# Reading the interface of a minibinder for ComK

The starting design is an 85-residue helical minibinder set against the competence protein ComK from Evansella. Every structure and binding outcome described here is computed rather than measured.

Target sequence: MNEIILENYRINGQTLAILPVYHIDYQSVVMEGSKTIYVKAKPMKLIESACISGGADYNGRRRAVMCQLDIRRKVPIPVNREKDIYAFPTHSPKQYDCHWLFYSQIFCITPHPDNPNKSQITFINERRLELDIAPWLLVKQMYKTGYVKTKFGLELTDLHSSTKML

Starting design: QQVYKKPTPEEIEAIAKLIEDVKTEKGSLLAEILKEAAKMGLTKQQTALLILAVAEVMGEIPDSFSPEDKAELAAIMEEMRKENQ

Modelled complex:
């Protein structure tokens, strides 16, 4: 195998997706920019570590979204608001097939051309990811994450919003 | 081919408004969603996405939905299902 396998991975502004895999040597496949990175740590560990690095643990961020916005399932996570890192799960985070997608990196989601019950995700850097996940599930999660980002970003970046964003 | 992009600022504001209306128990939620979608000129697919996003936040479909509202939601969801096949 010619791939480089890391023990851990630091989620950053170029992270596109984290895919769970069942493999003896690694448990996560990370898409970062144009790179594909194999990581021994599980996807949930990568999310948890990134939340802490962003200033609060995963459970705290999850509960804030739940309490503020009444979201109860498959809760989108503001991993690092200052770096515009918002991630959403495709399934319950406890499920082995839960993927994590990074909202700000998504350009669009389309039904897969060969099977409309599968999805093709196009990222803003034009890279593509095909998932055996119904488009409905992904688009719903993307809309929920847009709502989370708007509500959390507006309260914490009012001064920055007036100078940078509408 | 169906292309689903991130929600527009208008769609986000509609979601936020409808959630607040449900929290204050104002009228039928589905009727308000459809009225707002019509005002914004949303496609059937965008309207269904708005309904699904609100339903997900609220859990299952709220009891404030009339039988007619629930039937219309089911029809919209089925139409979207057919378009994705």
């Amino acid at each position: 195998m010619n791939e480089i396998i890391l023990e851990n991975y630091r989620i950053n502004g170029q992270t596109l997706a984290i895919l769970p895999v069942y493999h003896i040597d690694y448990q996560s496949v990370v898409m970062e920019g144009s790179k594909t990175i194999y990581v021994k740590a599980k996807p949930m560990k990568l999310i948890e570590s990134a939340c802490i690095s962003g200033g609060a643990d995963y459970n705290g961020r999850r509960r804030a979204v739940m309490c503020q916005l009444d979201i109860r399932r498959k809760v989108p996570i503001p991993v690092n608001r200052e770096k515009d890192i918002y991630a959403f799960p495709t399934h319950s985070p406890k499920q082995y097939d839960c993927h994590w997608l990074f909202y700000s990196q998504i350009f669009c989601i389309t039904p897969h051309p060969d099977n409309p019950n599968k999805s093709q995700i196009t990222f803003i850097n034009e890279r593509r990811l095909e998932l055996d996940i119904a488009p409905w599930l992904l688009v719903k999660q993307m809309y929920k994450t847009g709502y989370v980002k708007t509500k959390f970003g507006l309260e914490l970046t009012d001064l920055h919003s007036s100078t940078k964003m509408l | 081919q169906q292309v689903y992009k991130k929600p527009t600022p208008e769609e986000i504001e509609a979601i936020a408004k409808l959630i607040e209306d449900v929290k204050t128990e104002k009228g039928s939620l589905l009727a308000e969603i459809l009225k707002e979608a019509a005002k914004m000129g949303l496609t059937k697919q965008q309207t269904a996405l708005l309904i699904l996003a609100v339903a997900e936040v609220m859990g299952e479909i709220p009891d404030s939905f009339s039988p007619e509202d629930k039937a219309e939601l089911a029809a919209i969801m089925e139409e979207m299902r057919k378009e994705n096949q």

The binder's N-terminal loop lies along a target strand, where binder Tyr4 makes a backbone hydrogen bond with target Ile109. Binder helices 1 and 3 rest against the target helix bearing Trp136, Tyr143 and Tyr147. Salt bridges join binder Glu56 to target Lys140 and Lys144, and binder Lys23 to target Asp70.

Each step mutates the best design so far, called the reference, and is judged against it.

## Step 1: K23R and R81K

Binder Lys23, in helix 1, pairs with target Asp70, while binder Arg81, in helix 4, has no lasting contact. Does exchanging these basic residues favour or disfavour binding?

Result: It is predicted to do neither, and the reference stays. Binder Arg23 keeps the salt bridge, suggesting that either positive side chain serves.

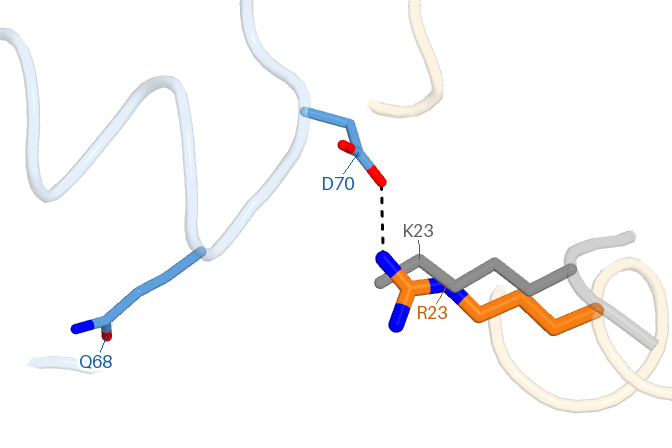
K23R near target Gln68 and Asp70, with the old side chain gray, the new one orange and target residues blue. Throughout, dashed lines are the polar contacts of just the one model drawn; the text goes by what most predictions agree on, which may be fewer bonds.

## Step 2: K6E, E11L and Q85N

Binder Lys6 lies against target Tyr103 and Met142 and hydrogen-bonds to the Ile106 backbone. Binder Glu11 hydrogen-bonds to target Tyr143, and binder Gln85 grazes target Pro116. What is the likely effect of mutating all three?

Result: A predicted loss in binding, with no reliable placement on the target. Glutamate cannot donate lysine's hydrogen bond, which may contribute.

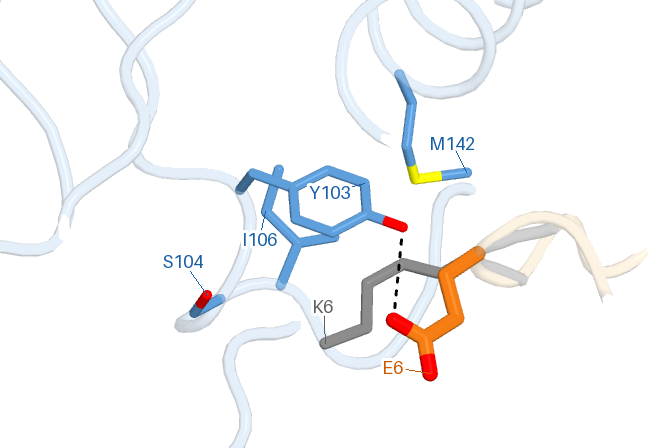
K6E beside target Tyr103, Ser104, Ile106 and Met142.

## Step 3: E11P, I15K and L49A

Binder Glu11 and Ile15 meet target Tyr143 and Tyr147 respectively, and binder Leu49 covers target Trp136, Val139 and Tyr143. Do these mutations make a better binder?

Result: No, a far worse one is predicted, and its position is uncertain. Proline may disturb helix 1, lysine puts charge at a hydrophobic contact, and alanine covers less surface. Any of these could be responsible.

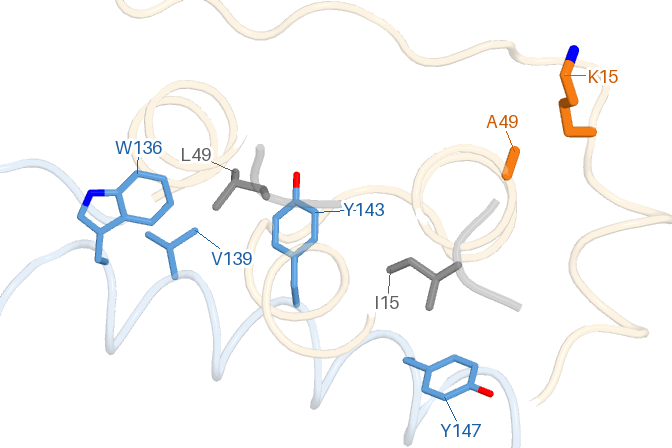
L49A and I15K, overlaid on the earlier pose, with target Trp136, Val139, Tyr143 and Tyr147.

## Step 4: K5P and K35I

Binder Lys5 rests on target Phe107, while binder Lys35, in helix 2, has no regular partner. Do these mutations raise, lower or preserve binding?

Result: They are predicted to preserve it, and neither is kept. Binder Pro5 only brushes the target, and binder Glu11 lets go of target Tyr143, so neither original contact seems essential.

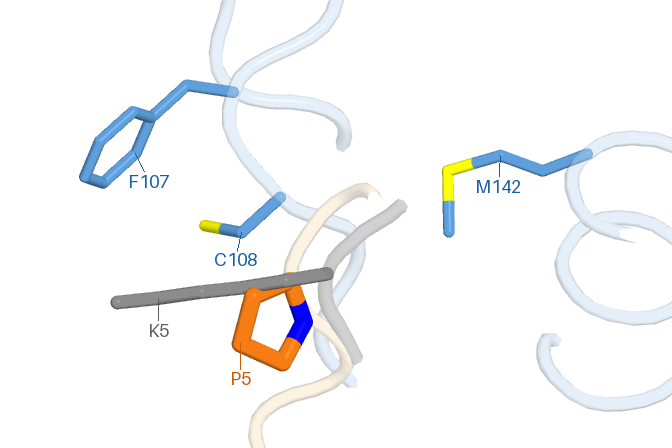
K5P near target Phe107, Cys108 and Met142.

## Step 5: Q1W and N84F

Near the binder's two ends, Gln1 and Asn84 skim target Pro111, the latter also reaching Pro116. Do aromatic replacements favour or disfavour binding?

Result: They disfavour predicted binding. No dependable arrangement emerges, and the faint original contacts do not explain why.

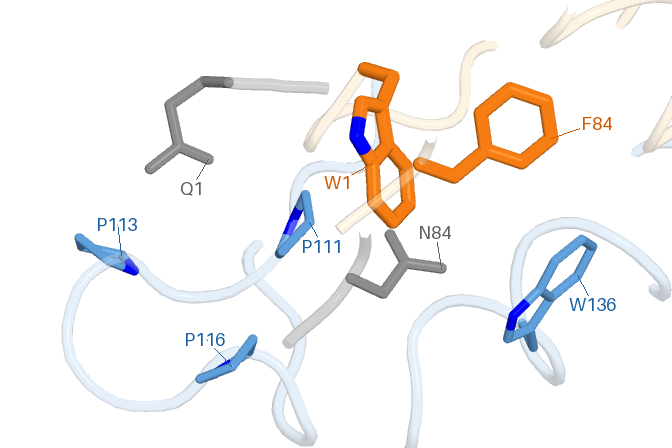
N84F and Q1W, overlaid on the earlier pose, with target Pro111, Pro113, Pro116 and Trp136.

## Step 6: Y4L and Q85T

Binder Tyr4 nestles against target Ile109 and Val139, while binder Gln85 lightly meets target Pro116. What is the likely effect of replacing them?

Result: Likely a loss in computed binding, with no clear docking position. Leucine may fill the space beside the strand less well than an aromatic ring, though Y4L is not tested alone.

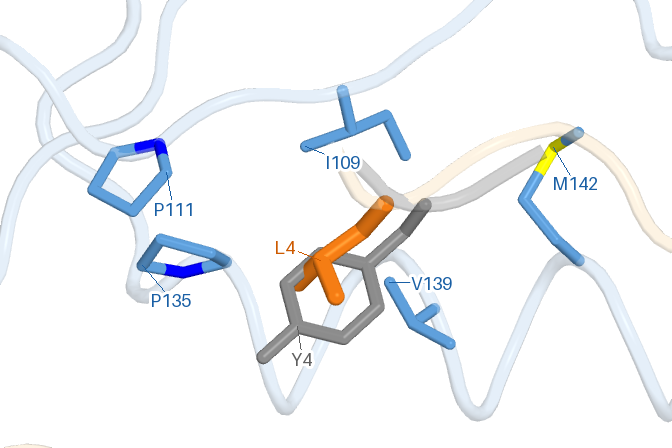
Y4L among target Ile109, Pro111, Pro135, Val139 and Met142.

## Step 7: K6Y, P7M and Q85S

Binder Lys6 bonds to the backbone of target Ile106, binder Pro7 touches target Tyr103 and Tyr143, and binder Gln85 is peripheral. Does this trio make a better binder?

Result: No, the prediction is a worse one, without a settled pose. Losing lysine's reach and proline's rigidity may loosen the loop.

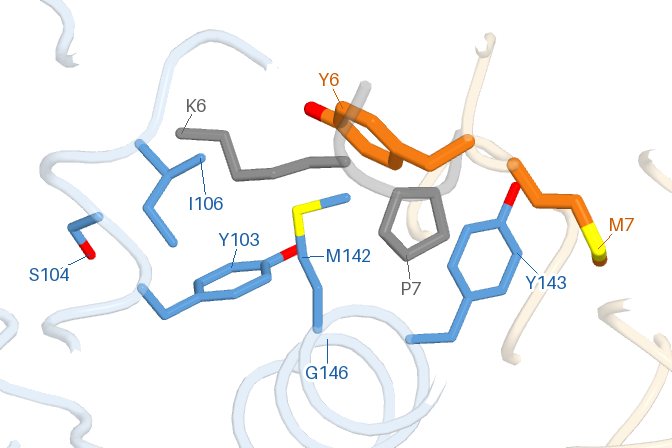
K6Y and P7M, overlaid on the earlier pose, near target Tyr103, Ile106, Met142 and Tyr143.

## Step 8: K6R, E11M and E60D

Binder Lys6 contacts target Tyr103, Ile106 and Met142, and binder Glu11 bonds to target Tyr143. Binder Glu60, in a loop, has no stable contact. Do these mutations raise, lower or preserve binding?

Result: They raise predicted binding greatly, and this becomes the reference. Binder Arg6 keeps lysine's contacts and adds target Ser104, despite nearing the like charge of target Lys149. Binder Met11 and Asp60 make no lasting contact. Binder Leu50 and Ala53 gain target Tyr143, while binder Ile15 and Ile19 leave target Tyr147. Arginine's broad, hydrogen-donating tip plausibly suits this site, but the credit belongs to the set.

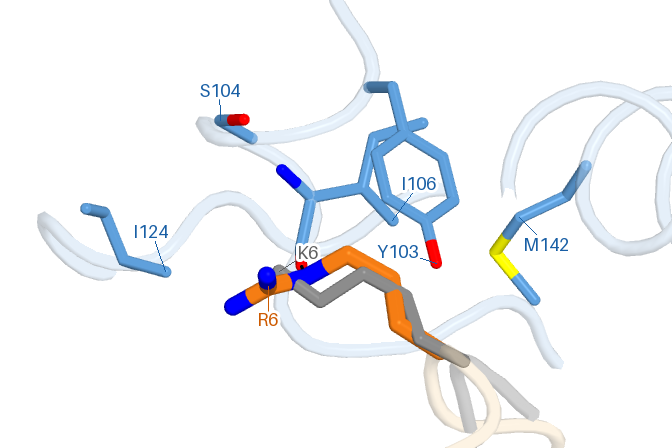
K6R among target Tyr103, Ser104, Ile106, Ile124 and Met142.

## Step 9: K5M, I12Q and E83M

Binder Lys5 touches target Phe107, binder Ile12 sits over target Gly146 and Tyr147, and binder Glu83 grazes target Pro116. Do the replacements favour or disfavour binding?

Result: They disfavour it in the prediction. Binder Met5 keeps its partner and Met83 has none. Binder Gln12 hydrogen-bonds to target Tyr103 but leaves Tyr147, perhaps a poor trade for hydrophobic packing.

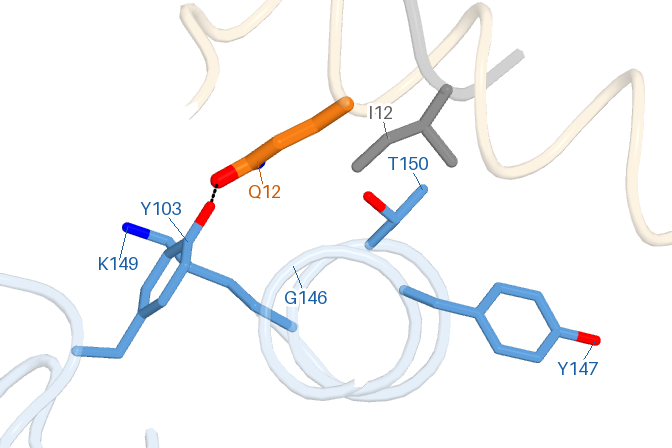
I12Q near target Tyr103, Gly146, Tyr147, Lys149 and Thr150.

## Step 10: A53V and M58V

In binder helix 3, Ala53 meets target Tyr143 and Lys144, and Met58 skims target Asp70 and Tyr147. What is the likely effect of two valines?

Result: A loss in binding is expected. Binder Val53 makes only glancing contact, Val58 has no steady partner, and Leu50 loses target Tyr143. Two branched side chains may alter how this helix sits.

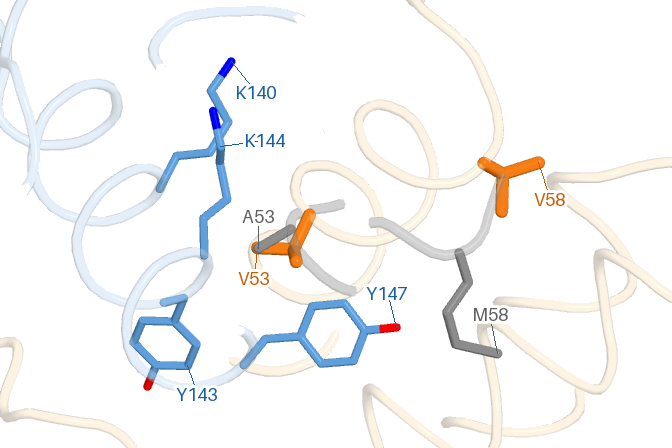
A53V and M58V with target Lys140, Tyr143, Lys144 and Tyr147.

## Step 11: K5P and L49I

Binder Lys5 leans on target Phe107, and binder Leu49 on target Trp136, Val139 and Tyr143. Does this pair make a better binder?

Result: Yes, it is predicted to, and both mutations enter the reference. Binder Ile49 keeps leucine's partners and adds target Lys140, which binder Leu52 also reaches. Binder Pro5 touches lightly but may stiffen the loop. The neutral outcome with K5P in step 4 points toward isoleucine's shape, although the background differs.

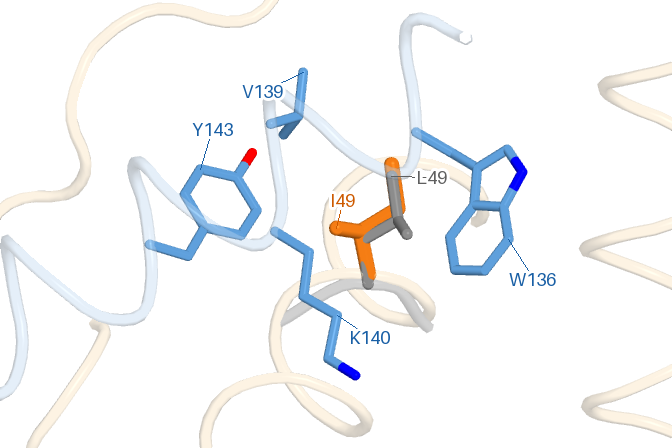
L49I against target Trp136, Val139, Lys140 and Tyr143.

## Step 12: I19R and E20D

In the current reference, neither Ile19 nor Glu20 of binder helix 1 holds a consistent target contact. Do these mutations raise, lower or preserve binding?

Result: They lower predicted binding sharply. Yet binder Arg19 forms a salt bridge with target Asp70 and hydrogen bonds to target Tyr147 and the Gln68 backbone. These contacts do not explain the loss, and they show that added polar bonds need not improve a design.

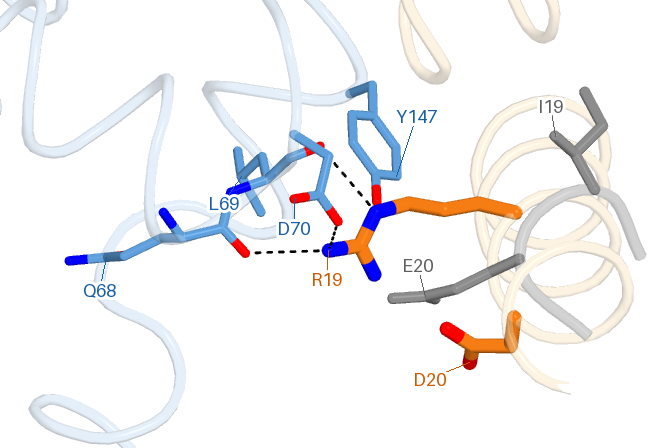
I19R and E20D, with the old binder overlaid on the new pose, near target Gln68, Leu69, Asp70 and Tyr147.

## Step 13: I12L, K35I and A53V

Binder Ile12 covers target Gly146 and Tyr147, binder Ala53 touches target Tyr143, and binder Lys35 has no regular partner. Do these mutations favour or disfavour binding?

Result: They disfavour modelled binding. Binder Val53 adds target Lys140 and Lys144, but binder Leu12 loses target Tyr147 and binder Arg6 loses target Met142. The losses may outweigh the added packing.

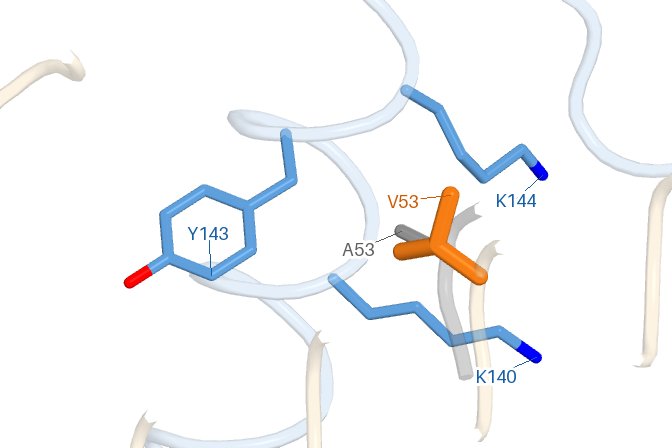
A53V beside target Lys140, Tyr143 and Lys144.

## Step 14: I12L and L73I

Binder Ile12 lies on target Gly146 and Tyr147, whereas binder Leu73, in helix 4, makes no sustained contact. What is the likely effect of exchanging these isomers?

Result: Likely a large loss in predicted binding. Binder Leu12 again misses target Tyr147, suggesting that isoleucine's branching matters. Binder Ile73 gains no contact, though it could affect the binder's own packing.

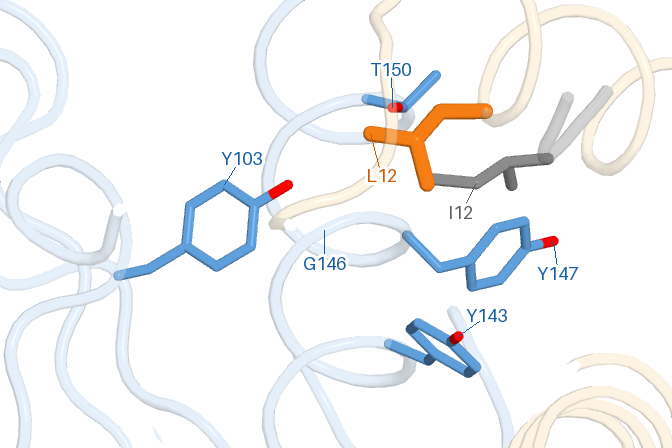
I12L near target Tyr103, Tyr143, Gly146, Tyr147 and Thr150.

## Step 15: V3T, P9A and A53K

Binder Val3 rests on target Cys108 and Thr110, binder Pro9 brushes target Thr150, and binder Ala53 meets target Tyr143. Do these mutations make a better binder?

Result: No, a much worse one is predicted, with no trustworthy placement. Binder Lys53 may be repelled by target Lys140 and Lys144, and threonine adds polarity at the strand.

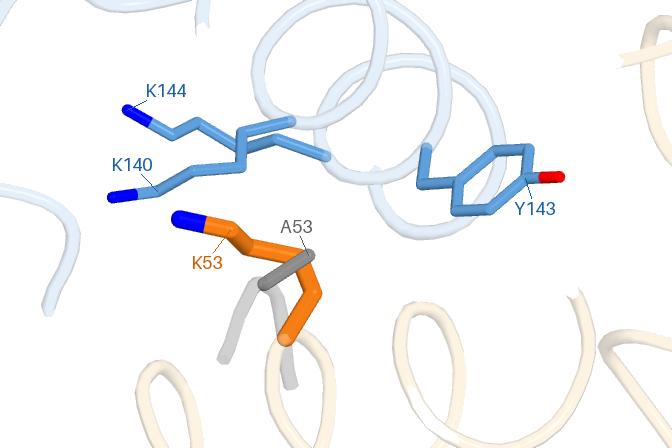
A53K near target Lys140, Tyr143 and Lys144.

## Step 16: I49Y, L50M and E56S

Binder Ile49 spans target Trp136, Val139, Lys140 and Tyr143, the last shared with binder Leu50. Binder Glu56 bridges target Lys140 and Lys144. Do the replacements raise, lower or preserve binding?

Result: They lower computed binding greatly. Binder Met50 keeps its partner, but binder Tyr49 loses target Trp136 and Val139, and binder Ser56 forms neither salt bridge. Poorer fit and lost charge pairing probably both contribute.

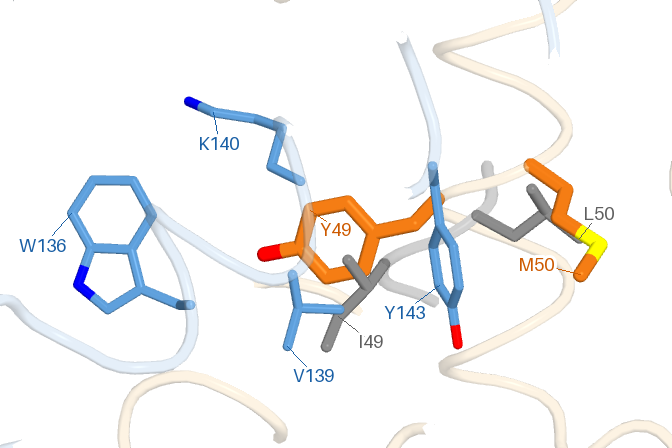
I49Y and L50M with target Trp136, Val139, Lys140 and Tyr143.

## Step 17: Q1D, E13A and E56D

Binder Gln1 and Glu13 touch target Pro111 and Thr150 respectively, and binder Glu56 pairs with target Lys140 and Lys144. Do shorter side chains here favour or disfavour binding?

Result: They are predicted to disfavour it. Binder Asp56 retains both salt bridges, while Asp1 and Ala13 lose their contacts. The cost may lie in those losses or in aspartate's shorter reach.

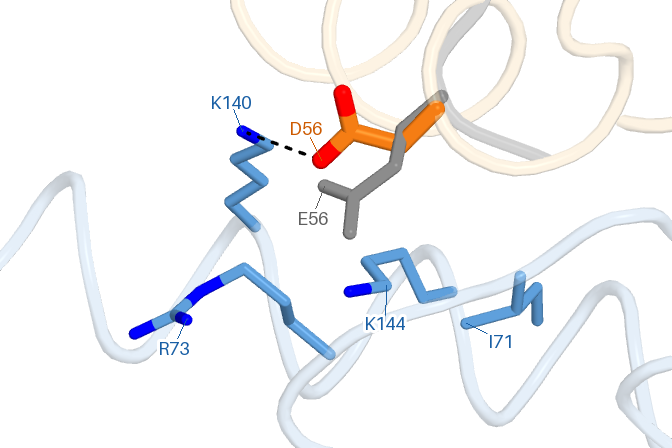
E56D among target Ile71, Arg73, Lys140 and Lys144.

## Step 18: L50M and A53V

Binder Leu50 and Ala53, a helical turn apart, both touch target Tyr143. What is the likely effect of changing them together?

Result: A predicted gain in binding, giving a new reference. Binder Met50 holds target Tyr143 while binder Val53 lies against target Lys140 and Lys144. Binder Met11, Ile12 and Ile19 gain target Tyr143, Thr150 and Tyr147 respectively. Both mutations appear in earlier losing combinations, so the benefit seems to depend on context, perhaps with flexible methionine accommodating the bulkier valine.

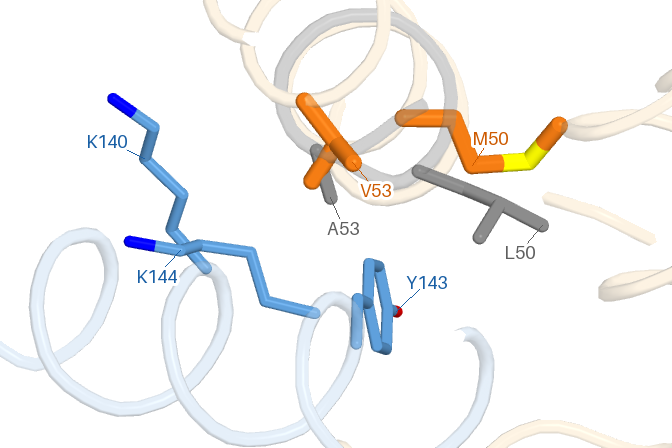
A53V and L50M beside target Lys140, Tyr143 and Lys144.

## The final design

The best design comes from step 18 and carries K5P, K6R, E11M, L49I, L50M, A53V and E60D. It is predicted to bind far better than the start, with a confidently modelled interface.

Final sequence: QQVYPRPTPEMIEAIAKLIEDVKTEKGSLLAEILKEAAKMGLTKQQTAIMILVVAEVMGDIPDSFSPEDKAELAAIMEEMRKENQ

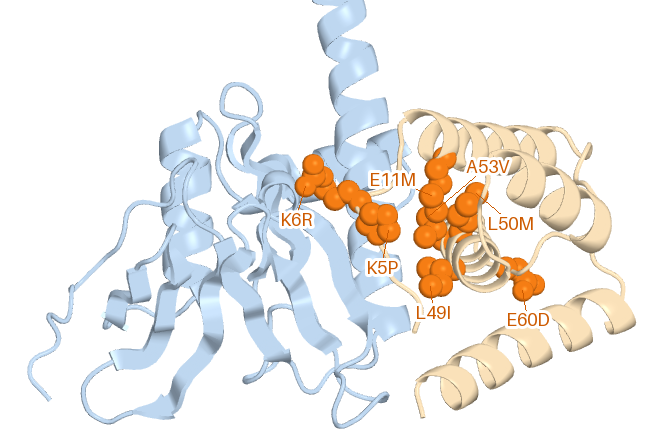
The whole final complex, with the target pale blue, the binder pale orange and side chains that differ from the start as orange spheres.

## What ComK wants from a binder

Along the target strand, the predictions favour a binder loop with hydrophobic Val3, aromatic Tyr4 and rigid Pro7. Binder position 6 appears to suit a long, positive hydrogen-bond donor, with arginine reaching the backbone of target Ile106.

On the target helix, they favour closely fitted hydrophobic side chains: binder Ile12 over target Gly146 and Tyr147, binder Ile49 against target Trp136, Val139 and Tyr143, and binder Met50 together with Val53. An acidic residue at binder position 56, glutamate in the best design, complements target Lys140 and Lys144, while lysine or arginine at binder position 23 pairs with target Asp70.

The predictions disfavour binders with leucine at position 4, glutamate or tyrosine at 6, leucine or glutamine at 12, arginine at 19, alanine or tyrosine at 49, lysine at 53, serine at 56, or aromatics near both ends. Each of these comes with other mutations, so they are warnings drawn from combinations rather than verdicts on single residues.